Scientist: The target is a putative AraC family transcriptional regulator from Chitinophagaceae, possibly just one domain of it, and the binder is a 77-residue minibinder.

Target sequence: MKPLLEKLPLEEDQSFVAKTFRTPHFEVPWHQHPELEIILFLEGEGNAFVGNHVGNFNSGDIFFLGANLPHTFQKATPGLVTAALVIQFLPDCCGKDLWEIPEGKALRNLLDNAACGLKVDPAIALALTPKLQRLEQINGFQRIIGLWDCLDFLSRYDHKSLSSKTMTGVSHKEQERLDSIFHYTIGHYAQGISLDAIAAHAGMSIPAFCHYFRKRTKKTYVEFLNEVRIGKACQQLVDTTKPITEIAFESGFNTLANFNKQFLKLKKMQPREYRNKFSDSRELAAPPQPADNWQAAGMKRYTRV

Starting binder: MSLIEELKDALEKIEKNGLTKRLRNRGYRALAEIQFNADDYSEEELEEVKQILDKYKGVSEFPRDLAIAFILFLESR

The two are predicted to dock like this:
């Protein structure tokens, strides 16, 4: 089945794509395209891999992805219904010079920041949602005005940057190699992946692979693999009642001790605590927790307007 | 149950029992639907939504985010 989030065909009478997809077969392979992308998750949950960033998505989340930024979204469990509104537009969809007018400074900054991927601030995402949904329902020039209204709205606020800037500007050949490494990891994370195996898959010696991966992702391959494994474990913790020990080993960890260590490092809470906080079957027993991905101290906070 | 009542019920349960994924989804969907269909509501009804959100905004980050979101939405209509 073709991925829903690959480059979408542009209709003859439209300058950009705005379309909602709802499916129990949500699958987005690791890919990139020249269009910028705004994706709103209306339903569902899973992992978000944006450049070298490993994170998650939930209903209500919006991501803004710059041109040629590699990304994939993986649903939490097989068969989980996911609904996503996808907007794809070329940087010059309304003309080459529009970004360069004096009034466009905030928009240019937004686009520059999107080159590393943005997770839209939660309150801004909620406020933006009806504006994005309207893009699917309007036609003609009003559709263009609607897109610009959405971009202007986004440009007024700070959002969470996802990927390191070293991912931008890579050649198609280099991007294909990194895509292959990520794809292999996503497909095999539950088994042992030695440095020898992944280096061989990438067509590199072990020293060359380690240098290449660190240079391109700003993390070691082992760190990346642990992030993928913990992300998968998080989904099993909330979607099943499996024992934590079973989840740890099914996620590819060889010991519960290392699983607990990596989980605490990445999620800032214990696996049982995570399950209690985010599981529907345990919602009344879970204590409130600060969001792990809440923007750090010093983040600009919008005020009531 | 109306969407306004559904939003209020979700916020009451968040205050009483804490945030869960289910309650987050209920609150999000109720507010998103109210916003999308805002032209179907009177100004009094929209003010009621604003007052409900304001009442619960101090409970935790999610009710606060809903309250901020609705203010930003109304300002940008």
């Amino acid at each position: 089945m073709k991925p829903l989030l690959e480059k979408l065909p542009l209709e003859e009478d439209q300058s950009f794509v705005a379309k909602t997809f709802r499916t129990p077969h949500f699958e987005v392979p690791w890919h990139q395209h020249p269009e910028l992308e705004i994706i709103l998750f209306l339903e569902g949950e899973g992992n978000a891999f944006v450049g070298n960033h490993v994170g998650n998505f939930n209903s209500g989340d919006i991501f803004f992805l710059g041109a040629n930024l590699p990304h994939t979204f993986q649903k939490a469990t097989p068969g989980l219904v996911t609904a996503a509104l996808v907007i794809q537009f070329l940087p010059d969809c309304c003309g080459k010079d529009l970004w360069e007018i004096p009034e466009g400074k905030a928009l240019r900054n937004l686009l520059d920041n999107a080159a590393c991927g943005l997770k839209v601030d939660p309150a801004i995402a909620l406020a933006l949602t009806p504006k994005l949904q309207r893009l699917e329902q309007i036609n003609g020039f009003q559709r263009i005005i609607g897109l610009w209204d959405c971009l202007d709205f986004l440009s007024r606020y700070d959002h969470k940057s996802l990927s390191s800037k070293t991912m931008t500007g890579v050649s198609h050949k280099e991007q294909e190699r990194l895509d292959s490494i990520f794809h292999y990891t996503i497909g095999h994370y539950a088994q042992g992946i030695s440095l020898d195996a992944i280096a061989a898959h990438a067509g590199m010696s072990i020293p060359a692979f380690c240098h290449y991966f660190r240079k391109r992702t700003k993390k070691t391959y082992v760190e990346f693999l642990n992030e993928v494994r913990i992300g998968k474990a998080c989904q099993q913790l909330v979607d099943t009642t499996k024992p934590i020990t079973e989840i740890a080993f099914e996620s590819g960890f060889n010991t519960l001790a290392n699983f607990n260590k990596q989980f605490l490092k990445l999620k800032k809470m214990q696996p049982r605590e995570y399950r209690n906080k985010f599981s529907d079957s345990r919602e009344l027993a879970a204590p409130p927790q600060p969001a792990d991905n809440w923007q750090a101290a010093g983040m600009k906070r919008y005020t009531r307007v | 149950m109306s969407l306004i009542e559904e939003l209020k019920d979700a916020l009451e349960k968040i205050e009483k029992n804490g945030l869960t994924k289910r309650l987050r989804n209920r609150g999000y969907r109720a507010l998103a639907e109210i916003q999308f269909n805002a032209d179907d509501y009177s100004e009094e009804e929209l003010e009621e939504v604003k007052q409900i959100l304001d009442k619960y905004k101090g409970v935790s980050e999610f009710p606060r985010d809903l309250a901020i979101a609705f203010i930003l939405f109304l300002e940008s209509r």

Where is the site?

Colleague: The binder's second and fourth helices lie against a target helix bearing Ala123, Leu126 and Pro130, and reach neighbouring residues such as Glu45, Ser59 and Phe153. All structures and binding effects here come from computation, not measurement.

Scientist: Each step mutates the baseline, our best binder so far. Would Asp65Asn improve the starting design?

Colleague: Probably not; it looks worse. In the binder's fourth helix, either side chain rests against the target's Ala123. The charge goes and the binder shifts, but the contacts don't explain the decline. Asp65 stays.

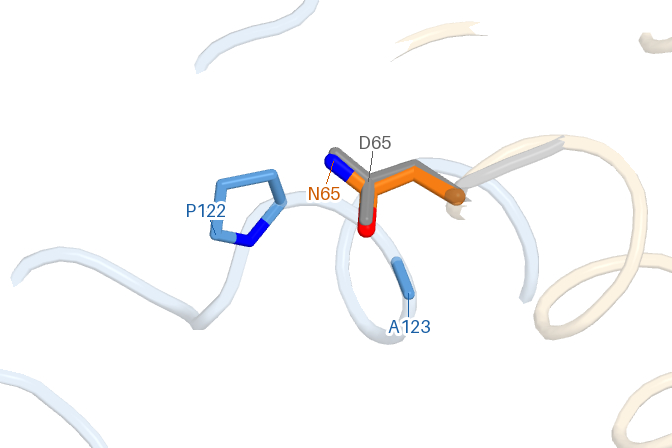
Asp65Asn near Pro122 and Ala123, with the old side chain gray, the new one orange and target residues blue. These views use one predicted model apiece and draw its polar contacts as dashes; a bond that most other predictions lack is treated as absent in the text.

Scientist: What does Tyr28Trp do to binding?

Colleague: It is predicted to strengthen it. Tyr28, in the binder's second helix, touches the target's Gly60 and Leu126. Tryptophan keeps both and reaches Leu42, so its larger ring may cover more nonpolar surface. The binder also resettles, bringing its Phe73 against the target's Ala127. This becomes the baseline.

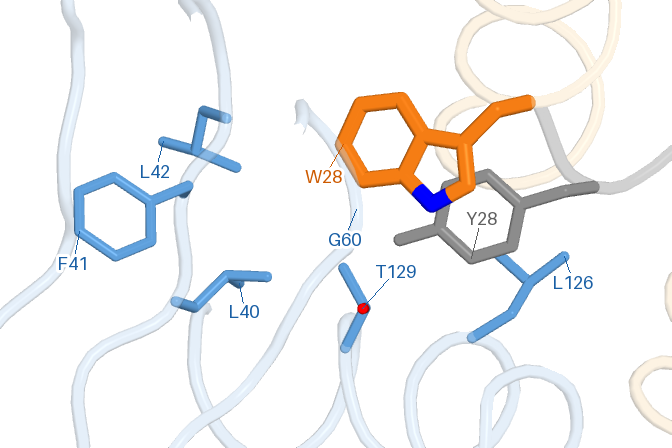
Tyr28Trp with the target's Leu42, Gly60 and Leu126.

Scientist: Can I order Gly18Arg without worrying about losing binding?

Colleague: No, binding likely drops sharply. Neither residue makes a lasting target contact from this binder loop, yet the binder moves. Glycine allows backbone angles that other residues resist, so the loop may need it to position the second helix. We keep Gly18.

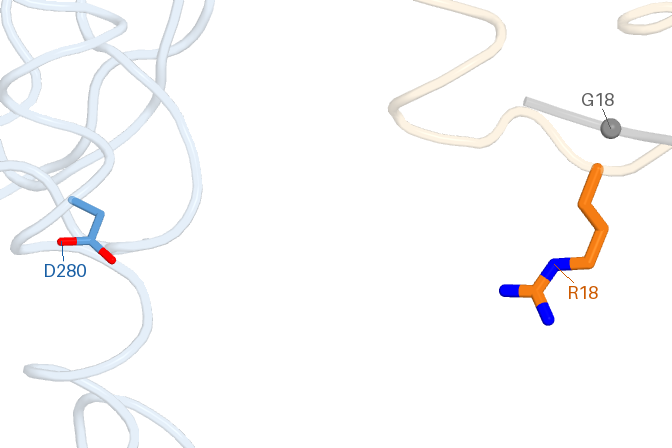
Gly18Arg with the target's Asp280.

Scientist: Is Asn25Leu a good or bad idea?

Colleague: Good; predicted affinity rises. Both residues only graze the target's Ser59 from the second helix. The binder readjusts: its Trp28 meets the target's Thr129 and its Leu72 meets Ile124, although its Lys21 packs less against Glu45 and its Asp65 nears the like-charged Asp121. Leucine favors helices, so the benefit may be indirect. Leu25 joins the baseline.

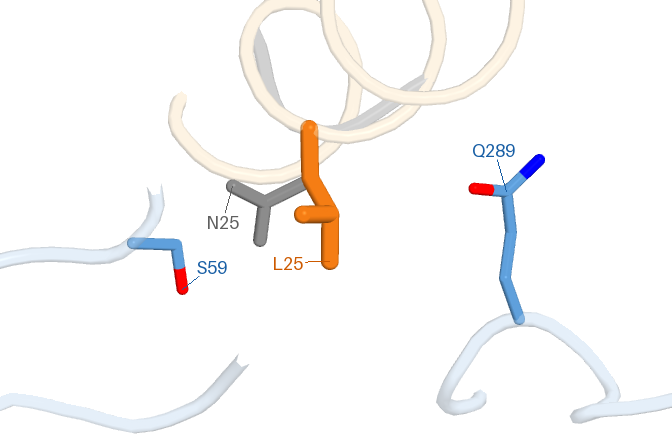
Asn25Leu with the target's Ser59 and Gln289.

Scientist: True or false: Lys21Met changes binding very little.

Colleague: False; modelled binding deteriorates greatly. The binder's Lys21, early in the second helix, forms salt bridges with the target's Glu45 and Asp239 and also contacts Asp280. Methionine just brushes Glu45, and the binder's Leu72 leaves the target's Tyr157. These acidic neighbours probably need a polar partner, so Lys21 stays.

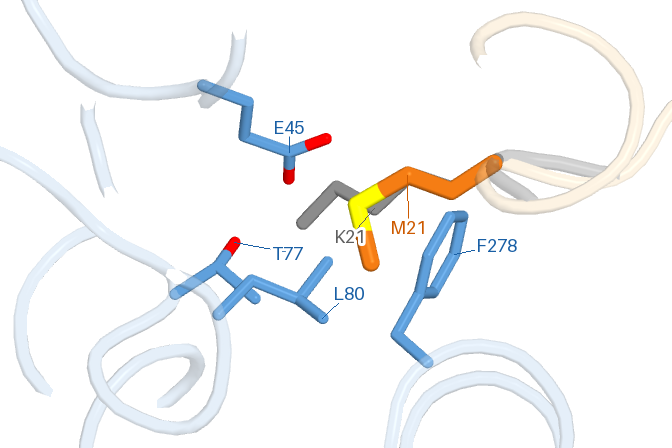
Lys21Met with the target's Glu45, Thr77, Leu80 and Phe278.

Scientist: Would Arg24His, Asn37Tyr and Ala69Gly together strengthen the grip?

Colleague: Yes, the prediction is stronger. In the second helix, Arg24 and Asn37 have no stable target partners. His24 hydrogen-bonds to the backbone of the target's Ser59, while Tyr37 bonds to the backbone from Gly298 to Lys300 and lies against that stretch. In the fourth helix, Gly69 gives up most of alanine's contact with the target's Ala123 and Leu126. The new bonds may outweigh that loss, but no single mutation can take the credit. All three carry forward.

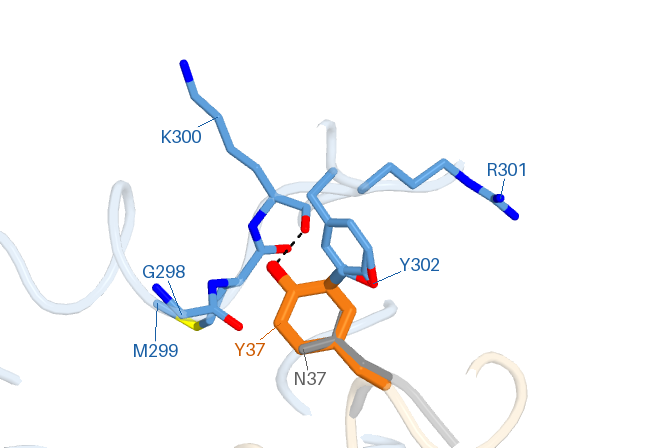
Asn37Tyr with the target's Gly298, Met299 and Lys300.

Scientist: Would Lys21Asn, Arg29Ala and Tyr37Met make the binder better?

Colleague: Probably not; it looks unchanged. Asn21 keeps lysine's contact with the target's Glu45 and hydrogen-bonds to it and Asn58. Ala29 loses arginine's salt bridge to the target's Glu43, and Met37 loses tyrosine's contacts. Meanwhile the binder's Glu33 pairs with the target's Arg301. Gains may offset losses, and the baseline stands.

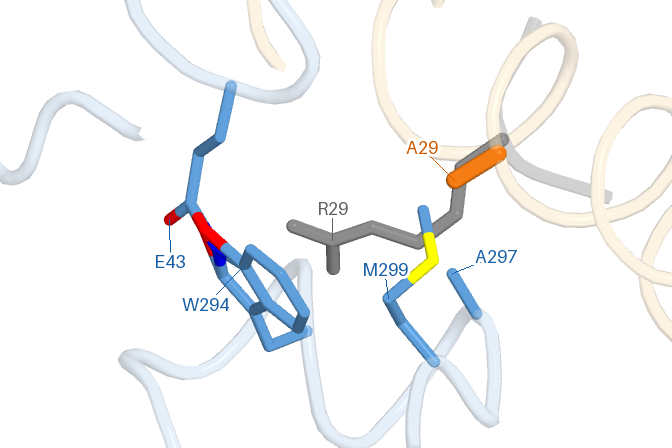
Arg29Ala with the target's Glu43, Trp294 and Met299.

Scientist: What consequence does Arg29Lys have?

Colleague: Essentially none is predicted. Lysine preserves the second helix's salt bridge to the target's Glu43, as its positive charge would suggest, and adds contact with Trp294. The binder's Phe36, however, slips off the target's Pro130. We keep Arg29.

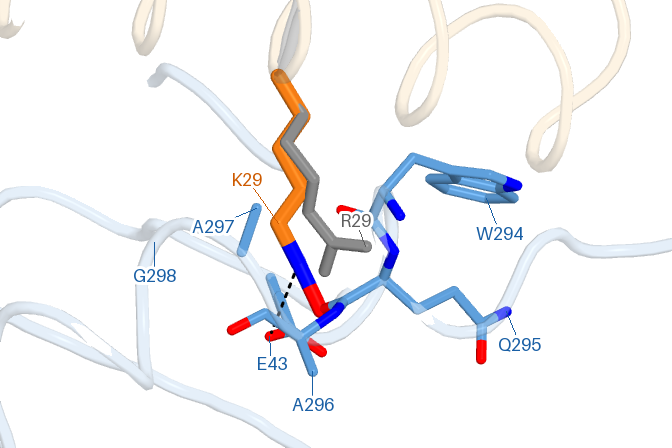
Arg29Lys with the target's Glu43 and Trp294.

Scientist: Can I order Leu25His, Leu31Ile and Asp65Ile without losing binding?

Colleague: Yes, binding should hold steady. Like the residues they replace, His25 touches the target's Glu43, Ile31 touches Leu126, and Ile65 touches Pro122 and Ala123. Isoleucine also removes the like-charge pairing with the target's Asp121, but the set shows no net benefit and isn't adopted.

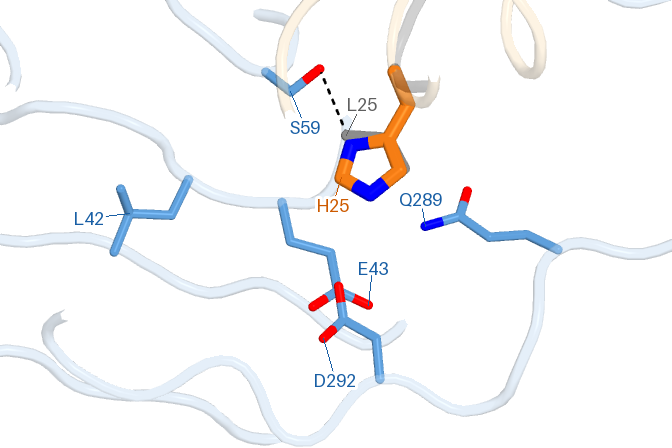
Leu25His with the target's Leu42, Glu43 and Ser59.

Scientist: And going back with Trp28Tyr: good idea or bad?

Colleague: Neither, really; predicted binding stays level. In this baseline, tryptophan touches the target's Leu42 and Gly60. Tyrosine does too, adding Ser59, Leu126 and a hydrogen bond to Thr129. Since tyrosine now reaches Leu42, tryptophan's earlier advantage may depend on how the binder sits. Trp28 remains.

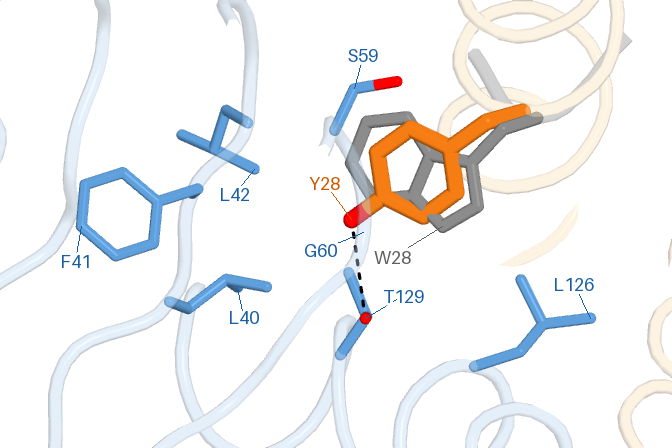
Trp28Tyr with the target's Leu42, Gly60, Leu126 and Thr129.

Scientist: True or false: Ala32Lys, Asp65Arg and Gly69Ala together make little difference.

Colleague: False; the prediction is far worse, with no reliable placement of the binder. In the baseline, Ala32 skims the target's Leu126 and Thr129, Asp65 touches Pro122 and Ala123, and Gly69 lies close to Ala127. Long, charged side chains may not fit these tight spots. Ala69 is less suspect, since earlier baselines carry it, but the effects can't be separated. None is kept.

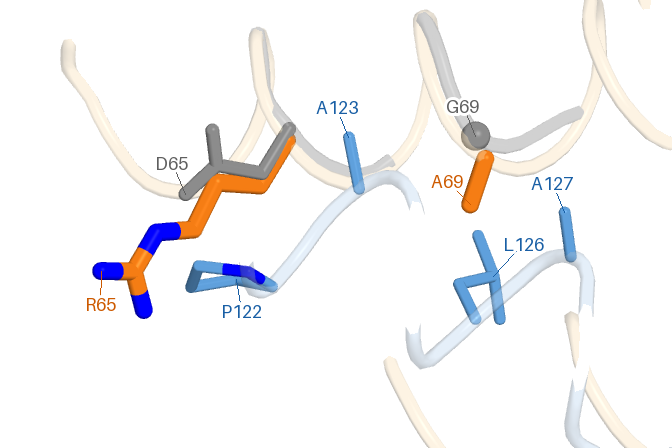
Asp65Arg and Gly69Ala with the target's Pro122, Ala123, Leu126 and Ala127.

Scientist: Would Gln35Leu tighten the grip?

Colleague: No, computed binding stays roughly where it is. From the second helix, Gln35 touches the target's Leu126 and Pro130 and hydrogen-bonds to Leu126's backbone. Leucine keeps the packing without the bond, and the binder's Leu72 gains the target's Ala123. Nonpolar contact may compensate. Gln35 stays.

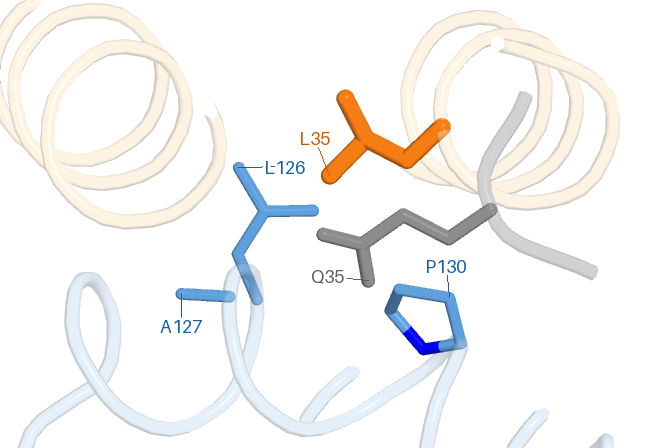
Gln35Leu with the target's Leu126, Ala127 and Pro130.

Scientist: Would Asp65Asn, Phe70Leu and Phe73Ile improve the binder?

Colleague: Probably not; it looks much worse, and the binder has no dependable position. All three sit in the fourth helix, where Phe73 covers the target's Ala127 and Pro130 and Phe70 grazes Leu126. Losing the rings could undermine the interface or the binder's own core, but Asp65Asn is also unfavorable alone in the starting design, so the cause is uncertain. The baseline holds.

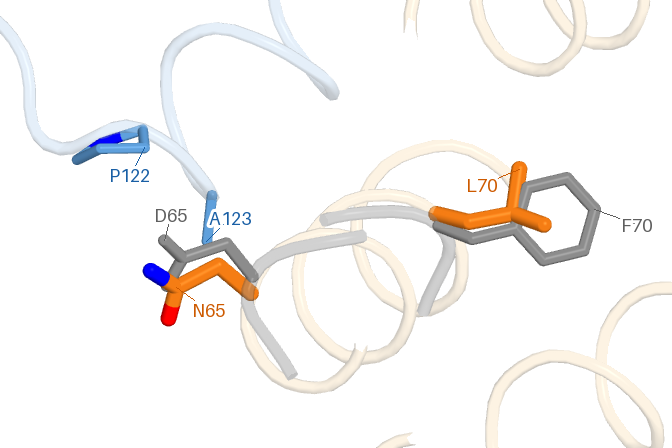
Asp65Asn and Phe70Leu with the target's Pro122 and Ala123.

Scientist: How do Lys21Arg, Trp28Phe and Leu31Lys affect binding?

Colleague: Predicted binding becomes far weaker, and the arrangement is too uncertain to read new contacts. In the baseline, Lys21 meets the target's Glu45, Trp28 meets Leu42 and Gly60, and Leu31 meets Leu126. Putting lysine's charge against that leucine is a plausible culprit, though it isn't tried alone. We drop the set.

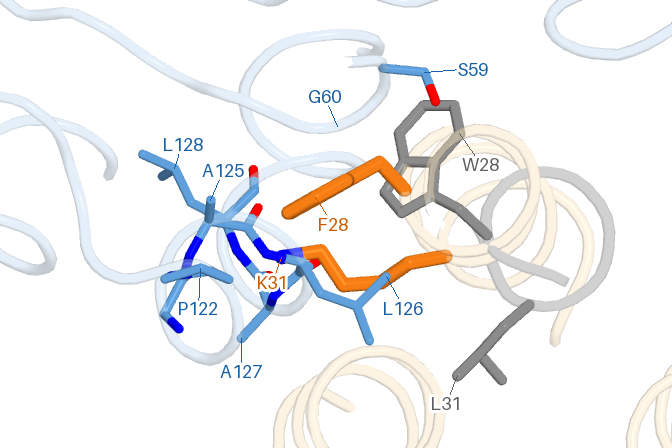
Trp28Phe and Leu31Lys with the target's Ser59, Gly60 and Leu126.

Scientist: Can I safely order Gln35Ser?

Colleague: Yes, binding should be about the same. The shorter serine keeps the target's Pro130 but loses both the packing and the hydrogen bond at Leu126. Together with the leucine result, that suggests the bond is dispensable. With nothing gained, Gln35 stays.

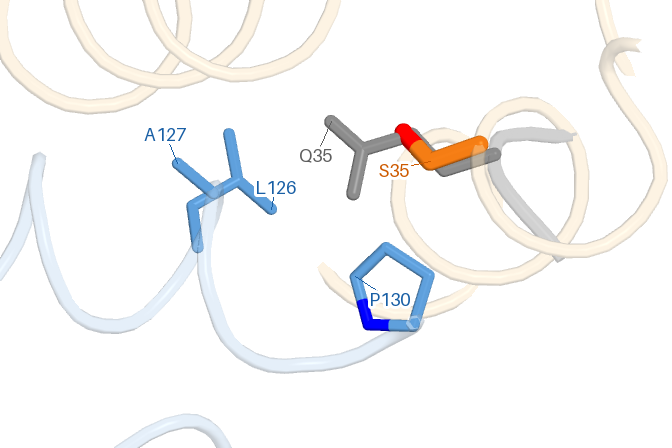
Gln35Ser with the target's Leu126, Ala127 and Pro130.

Scientist: Are Trp28Tyr, Glu33Gln and Phe36Tyr a good or bad idea?

Colleague: Bad; predicted binding drops. Tyr28 makes the same contacts as when it is tried alone, and neither residue at 33 holds on to the target. Phe36, late in the second helix, lies against the target's Pro130, Gln133 and Arg134. Tyr36 loses Pro130, keeping Gln133 and making a backbone hydrogen bond with Arg134. Since Tyr28 alone is neutral, suspicion falls on the other two, perhaps on the added hydroxyl at 36. None carries forward.

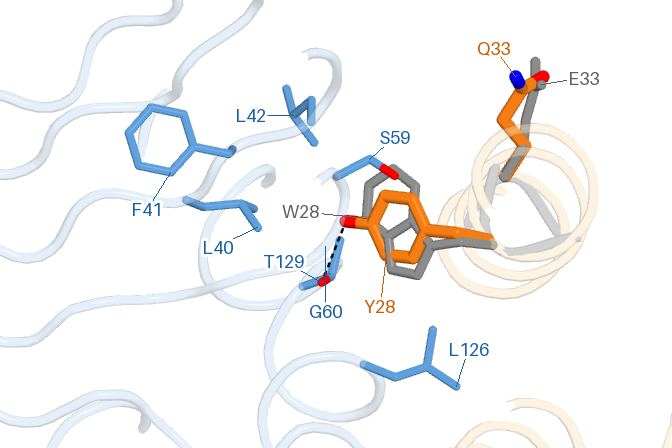
Trp28Tyr and Glu33Gln with the target's Leu42, Gly60, Leu126 and Thr129.

Scientist: True or false: Phe36Glu hardly changes binding.

Colleague: False; computed binding falls steeply. Glutamate abandons the ring's contacts with the target's Pro130, Gln133 and Arg134, and only brushes Gly298. The binder shifts, its Leu72 and Ser76 leaving the target's Ile124 and Phe153. Despite the arginine nearby, this patch seems to need a broad nonpolar face more than an opposite charge. Phe36 stays.

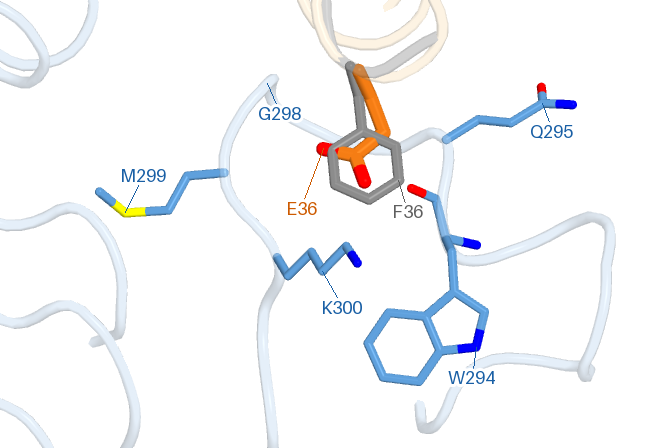
Phe36Glu with the target's Trp294, Gly298, Met299 and Lys300.

Scientist: Which design is best overall?

Colleague: The one carrying Arg24His, Asn25Leu, Tyr28Trp, Asn37Tyr and Ala69Gly. It is predicted to bind far better than the start, with a confidently modelled interface.

Final binder: MSLIEELKDALEKIEKNGLTKRLHLRGWRALAEIQFYADDYSEEELEEVKQILDKYKGVSEFPRDLAIGFILFLESR

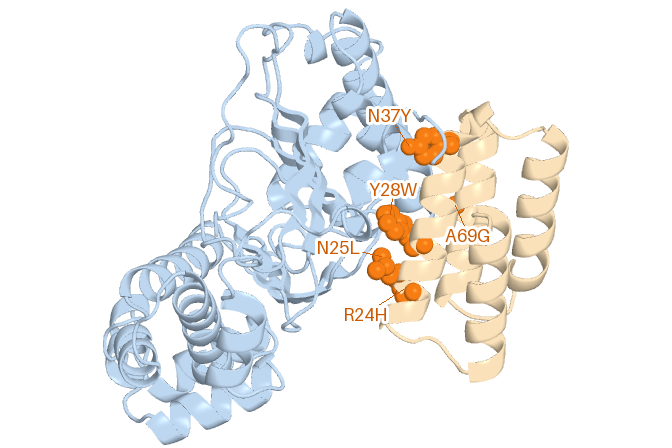
The final complex, with the target pale blue, the binder pale orange and side chains that differ from the start as orange spheres.

Scientist: So what does this target want from a binder?

Colleague: The predictions favor nonpolar packing in the middle and polar partners at the edges. On the binder, that means phenylalanine at 36 over the target's Pro130, and tryptophan or tyrosine at 28 by Leu42 and Gly60. Position 21 seems to need a polar partner for the target's Glu45: lysine, or asparagine in one combination. Leucine is favored over asparagine at 25, and glycine over arginine in the loop at 18.

Combined mutations give weaker support for a nonpolar residue at 31, a small one at 32, and phenylalanines at 70 and 73. His24, Tyr37 and Gly69 are favored only as a group, while 29 and 35 tolerate the substitutions tried.

The predictions argue against methionine at 21, glutamate at 36 and asparagine at 65, and, more tentatively, against long charged side chains crowding the target's helix around Ala123 and Leu126.